Target, an ImmA/IrrE family metallo-endopeptidase from Actinomyces: MRPTMDALLDNAAEQGILVHWVTRMPAGLRGAYHLATRMILLREGMPDRLAVPTLMHELEHARRGDDGHQGGAVEAHINRAVACRLVTPESYRRAEVAVGPHPGALAVELDVARWVVAAYQDMLRVR

Starting antibody Fv (heavy chain H: and light chain L:, each numbered sequentially; unprefixed residues are the target's): VH: QVQLKESGPGLVAPSQSLSITCTVSGFPVDDKSIHWVRQPPGKGLEWLGVIWMFGYITYNSALMSRLSINRDNSKSQVFLKLNSLQTDDTAIYYCARLREIESTEFDYWGQGTLVTVSA VL: DIQMTQSPASLSASVGETVTITCRASENIKNELAWYQHKQGKSPQLLVYNANTLAEGVPSRFSGSGSGTQFSLKINSLQPEDFGSYYCQHGDNDSWTFGGGTKLEIK

Modelled complex:
């Protein structure tokens, strides 16, 4: 069963991580983790299908103890880990049979953000 | 007490690079976003870029091919590098601190350092 | 990018006069506008933010007003220390922009 926003926010609180919703983020960022204050920033106004994987991504930075923005390889690794928690091999196979391999169609069928599908497909290539 | 102070090379030849250091005190350098602004002689203020508190960097699009910004938290310093200098890069260079994460204004500025680009 | 058009470019006034400087944004920026005083050889000083909120330590003879695309800085009863340059400023997620400035000179 996929985590809900409430469950993820409870998990953050149990770890002493503050979650702040902000209206102001650089273009292209939906979230960020700040190690020194143990704060996660999330862009305001995201639907749960975007907010859930974003918070999961930032919680992974927190688990890793990352200090600031990380390089592309680390970010891609985290994205693949998030995708593997939201998409199972069985659900992906069924969705691909039903609607084909395009990330947009798969995202609708799987009820996840498009980038989650892209990260799952990227994980399949990296193996 | 919050302070920012720029130090730079003074005089630099065209086609070379300038490097300016912003040293902060009174707050951890990564608690706030740090911006760079310059003022050419007789002209207005021009925003150059920012290093966000969480380490992401945004540049003025007109200059981004020549700019880099970096931060060293252990030294409480932010660095500006501008490559391929021309004489119109002569300016007073400032670092400035964003007041709050949700705000757009700068509450503290350095005193500025003049960089002259001349043959 | 949002353009900030500031007027006048220069202004002469006497001590004790009241002056108004205006700033126009090319798009609706709500109340996200700040004003700075910049004297020769000094760093800029924040006067007003959020269009009309006076920064700490700034004399009450300064006031800001406006919203949307039209903004003003008013200085009542000018003092000798008020002469210098004034800038409006807006910023968003990706870009920070200053007005062209107003040089306020003693008459």

All structures and binding effects here were computed, and none was tested experimentally.

Round 1 tried H:I101W in CDR-H3, where the isoleucine lay against Leu41 on a target strand. The predicted classification was strongly affinity-reducing. No reliable pose emerged, so crowding by the bulky indole was only a guess. The starting design remained the parent sequence.

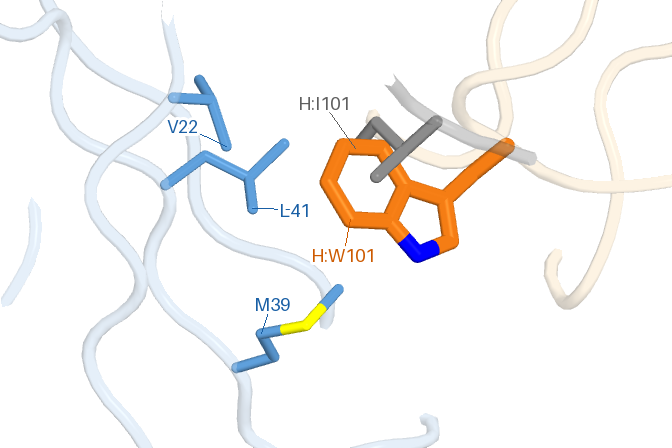
H:I101W beside Val22, Met39 and Leu41, with the old side chain gray, the new one orange and target residues blue. Dashes in these pictures mark polar contacts in a single prediction; the text goes by what most predictions agree on, which may be fewer bonds.

Round 2 looked at H:T104N with L:D94S. H:Thr104 had rested on Arg24, and L:Asp94 had touched Ala27 and hydrogen-bonded to its backbone. The predicted call was much weaker binding. The complex could not be placed with confidence, leaving the cause unclear, and both mutations were dropped.

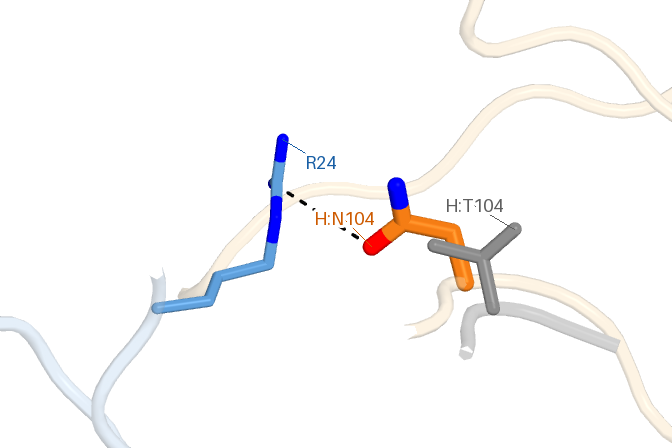
H:T104N near Arg24.

Round 3 made H:D31Y in CDR-H1, where the aspartate only grazed His34 and Thr37. Per the model, it probably boosted affinity. The tyrosine lay against His34 and the helix residues Ala36 and Thr37, its ring apparently covering surface that the short carboxylate could not. It joined the parent sequence.

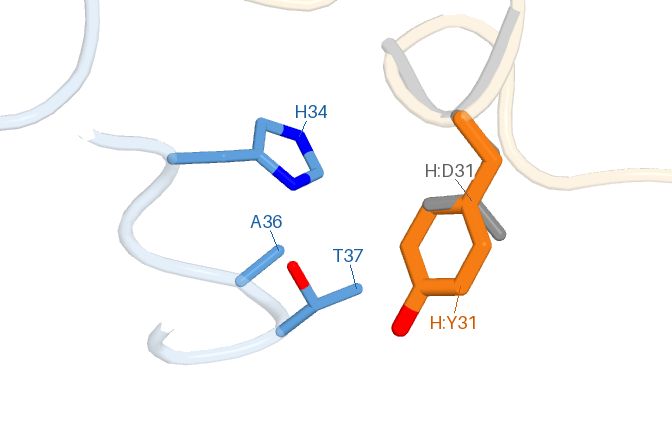
H:D31Y with His34, Ala36 and Thr37.

Round 4 combined H:M53F in CDR-H2 with L:D92W in CDR-L3. The methionine had contacted His34, while the aspartate hardly reached Arg24. The pair was classified as affinity-enhancing in the prediction. H:Phe53 added Met39 and Leu41, and L:Trp92 spread along Arg24, Met25 and Pro26. Nearby, H:Asp30 gained a hydrogen bond to His34 and H:Glu102 one to the Arg24 backbone, while L:Asn93 lost its bond to Met25. Either ring could have helped by burying nonpolar surface, and both were kept.

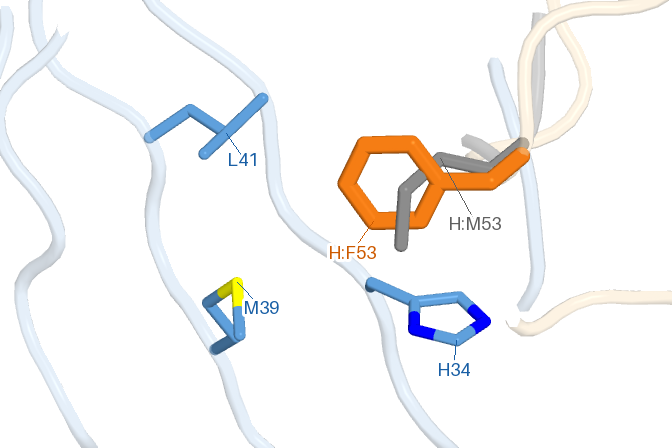
H:M53F with His34, Met39 and Leu41.

Round 5 looked at H:E100D with the reversion L:W92D. H:Glu100 had no lasting target contact, whereas L:Trp92 covered Arg24 through Pro26. The predicted call was reduced binding. Neither aspartate engaged the target, and hydrogen bonds from H:Asp30 and H:Glu102 were lost. Removing the indole seemed the likelier cause, though it was not isolated. The parent sequence stood.

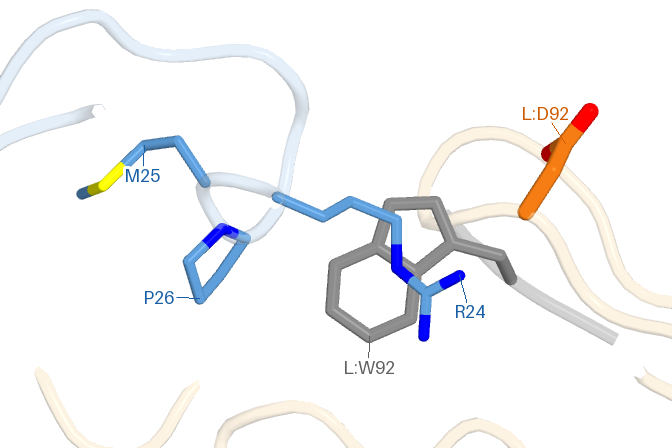
L:W92D beside Arg24, Met25 and Pro26.

Round 6 paired H:F53Y with H:S103D. H:Phe53 sat against His34, Met39 and Leu41, and H:Ser103 just brushed Arg24. Per the model, affinity probably stayed about level. The tyrosine held His34 and Leu41 but not Met39, and the aspartate formed no salt bridge with Arg24. The added polar groups seemed to find no useful partners, and neither mutation was kept.

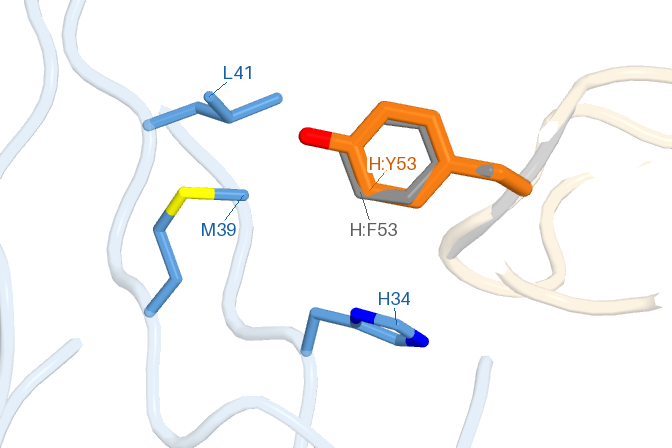
H:F53Y with His34, Met39 and Leu41.

Round 7 introduced H:Y56W and H:I101F. H:Tyr56 contacted Ala27, Leu29 and His69, while H:Ile101 by now only skimmed His20, Val22 and Leu41. The computed classification was affinity-enhancing. H:Trp56 retained the same partners, H:Phe101 settled against Val22, Met25, Pro26 and Leu41, and H:Phe54 also reached Met25. A phenyl ring plausibly filled a hydrophobic space too roomy for isoleucine yet too tight for tryptophan, although H:Trp56 may have shared the credit. Both entered the parent sequence.

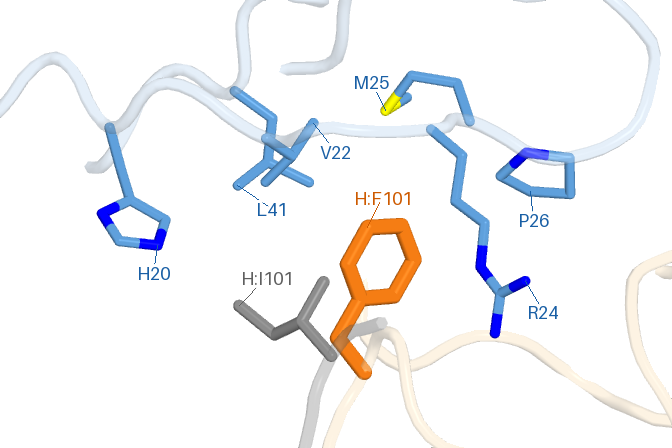
H:I101F among His20, Val22, Arg24, Met25, Pro26 and Leu41.

Round 8 looked at H:D30N with H:E102R. H:Asp30 made a backbone hydrogen bond with His34 and sat near the like-charged Asp67. H:Glu102 touched Val22 and Thr23 and hydrogen-bonded to Thr23 and Arg24, including their backbones. The predicted call was sharply reduced binding. H:Asn30 kept its bond and removed the like-charge pairing, but H:Arg102 retained only its backbone bond to Arg24, and three aromatic residues lost Met25. Arginine probably could not replace the carboxylate as a hydrogen-bond acceptor, and it brought positive charge near Arg24. Both were discarded.

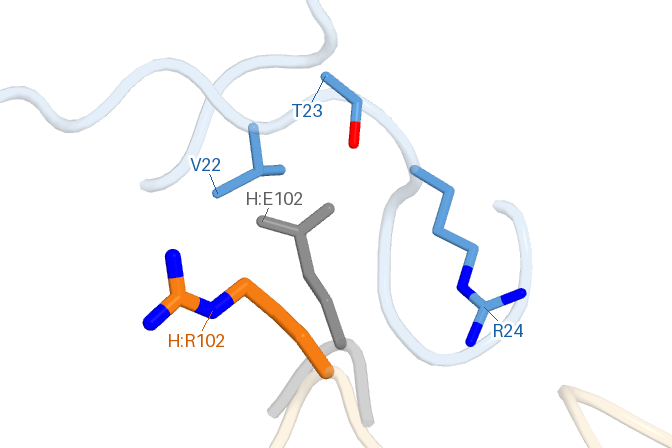
H:E102R beside Val22, Thr23 and Arg24.

Round 9 tried H:Y31M with H:S103E. The tyrosine lay on His34 and Thr37, and the serine was at the fringe of Arg24. Per the model, the pair probably did not alter affinity appreciably. Methionine held only Thr37, and glutamate still scarcely met Arg24. This suggested that position 31 could use a sizeable uncharged side chain without needing a ring. The parent sequence was unchanged.

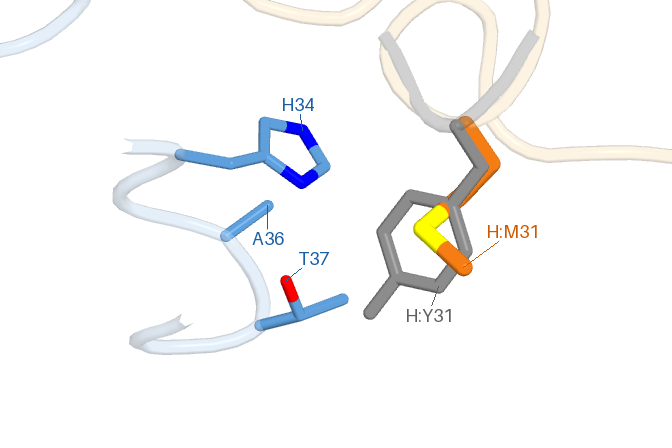
H:Y31M with His34, Ala36 and Thr37.

Round 10 combined H:F53L and H:F101S. H:Phe53 covered His34, Met39 and Leu41, and H:Phe101 covered Val22, Met25, Pro26 and Leu41. The predicted classification was strongly affinity-reducing. Leucine reached only His34, serine had no stable contact, and H:Glu102 lost part of its hold. Shrinking both residues likely left the hydrophobic patch poorly filled, and neither mutation was retained.

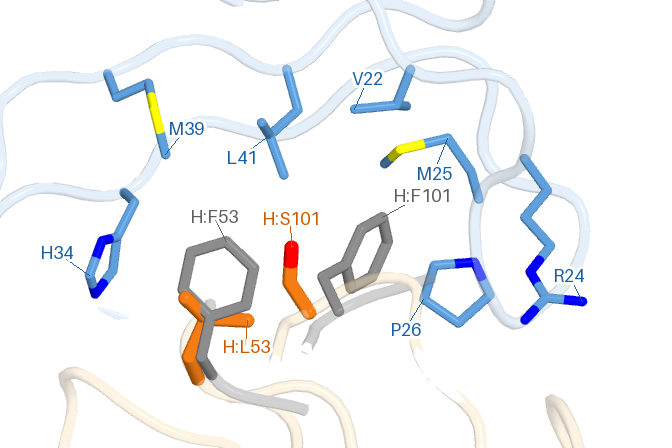
H:F101S and H:F53L with Val22, Arg24, Met25, Pro26, His34, Met39 and Leu41.

Round 11 looked at H:D30Y with H:F53Y. H:Asp30 had its backbone bond to His34, and H:Phe53 touched His34, Met39 and Leu41. The predicted call was weaker binding. H:Tyr30 leaned on His34 and Ala36 without that bond, while H:Tyr53 gained a backbone bond to His34 but lost Met39. Since H:F53Y had appeared tolerated in round 6, suspicion fell on H:D30Y or the combination. Both were set aside.

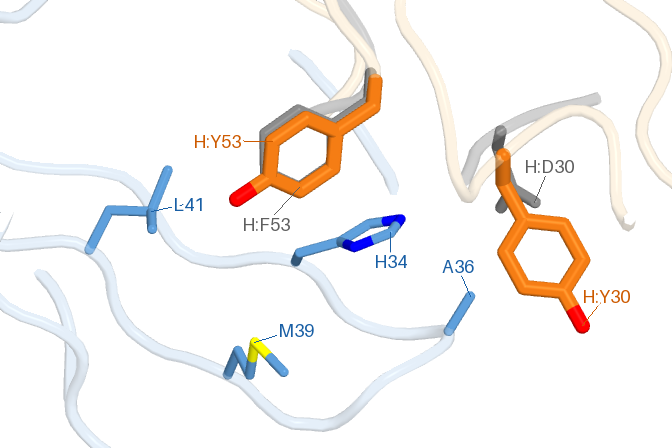
H:F53Y and H:D30Y with His34, Ala36, Met39 and Leu41.

Round 12 made H:F54L in CDR-H2, where the phenylalanine nestled among Met25, Pro26, Leu29, Ala32 and Leu41. Per the model, it probably lowered affinity. Leucine kept Ala32 and Leu41 and picked up His34, but lost the three loop residues. It was apparently too small to span both strands and loop, so H:Phe54 stayed.

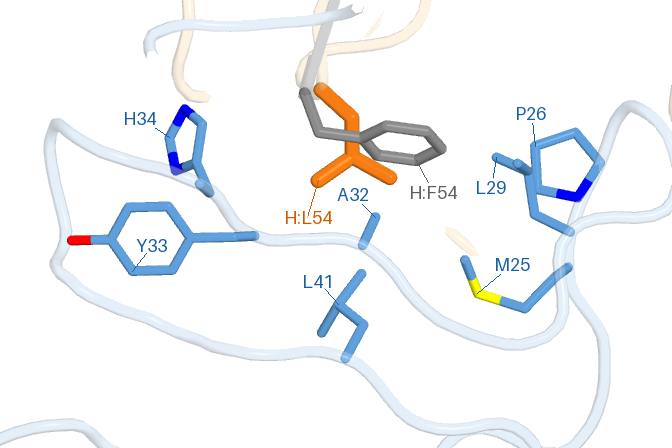
H:F54L among Met25, Pro26, Leu29, Ala32, Tyr33, His34 and Leu41.

Round 13 tried the reversions H:F101I and L:W92D. Both rings had contacted Met25 and Pro26, with H:Phe101 also on Val22 and Leu41 and L:Trp92 on Arg24. The computed classification was strongly affinity-reducing. Isoleucine touched only Met39, and aspartate barely met Arg24. New hydrogen bonds from H:Asp30 and L:Asp94 did not compensate. The drop exceeded that in round 5, consistent with H:Phe101 mattering too. The parent sequence was retained.

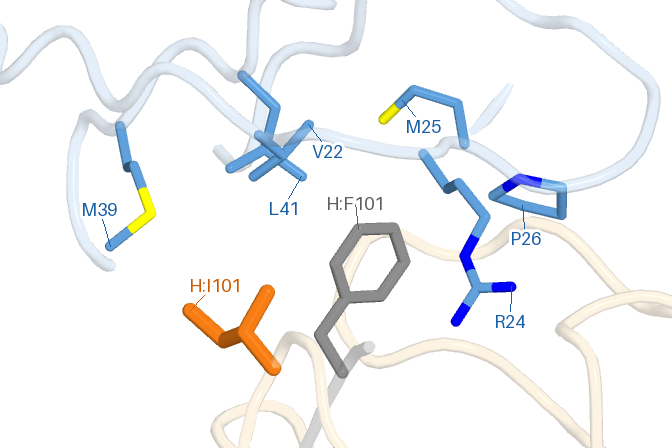
H:F101I with Val22, Arg24, Met25, Pro26, Met39 and Leu41.

Round 14 looked at H:F53W with H:E102R, replacing the ring on His34, Met39 and Leu41 and the glutamate bonded to Thr23 and Arg24. The predicted call was greatly reduced binding. No dependable pose was available to explain it. The result echoed round 8, which shared H:E102R, so tryptophan at 53 could not be judged separately. Neither was kept.

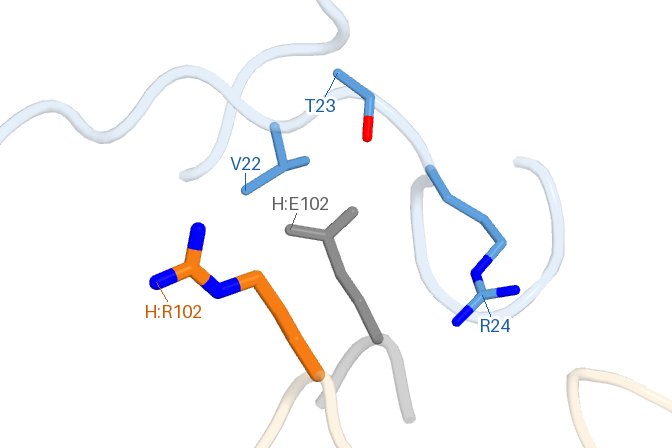
H:E102R near Val22, Thr23 and Arg24.

The best design was the parent sequence from round 7, carrying H:D31Y, H:M53F, H:Y56W, H:I101F and L:D92W. It had a confidently modelled interface and was predicted to bind far better than the start.

Final sequence: VH: QVQLKESGPGLVAPSQSLSITCTVSGFPVDYKSIHWVRQPPGKGLEWLGVIWFFGWITYNSALMSRLSINRDNSKSQVFLKLNSLQTDDTAIYYCARLREFESTEFDYWGQGTLVTVSA VL: DIQMTQSPASLSASVGETVTITCRASENIKNELAWYQHKQGKSPQLLVYNANTLAEGVPSRFSGSGSGTQFSLKINSLQPEDFGSYYCQHGWNDSWTFGGGTKLEIK

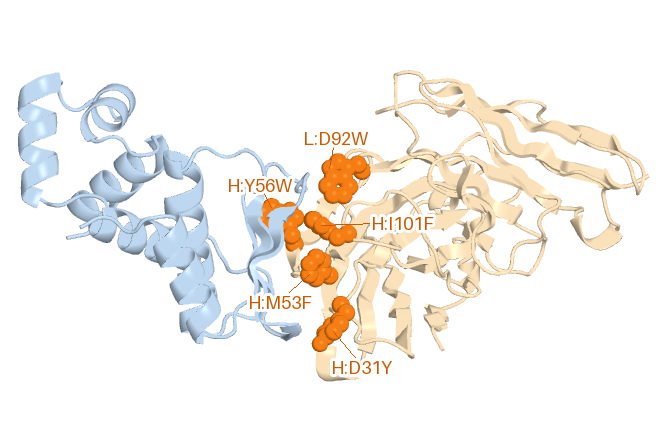
The whole final complex, with the target pale blue, the binder pale orange and side chains that differ from the start as orange spheres.

Overall, the predictions favored aromatic coverage of the target's strands around Leu41 and its loop from Arg24 to Leu29. Phenylalanines at H:53, H:54 and H:101 formed the core, flanked by tryptophans at H:52, H:56 and L:92, with tyrosine or perhaps methionine at H:31 against Thr37. The polar anchors were H:Glu102 on Thr23 and Arg24, the salt bridge from L:Glu32 to Arg24, and the H:Asp30 backbone on His34, though L:Glu32 and H:Trp52 were never varied.

The predictions disfavored tryptophan at H:101 and leucine at H:54. Judging from paired mutations, they also argued against shrinking H:101, arginine at H:102, aspartate at L:92, tyrosine at H:30, and changing H:Thr104 and L:Asp94 together. Extra negative charge at H:103 brought no evident gain.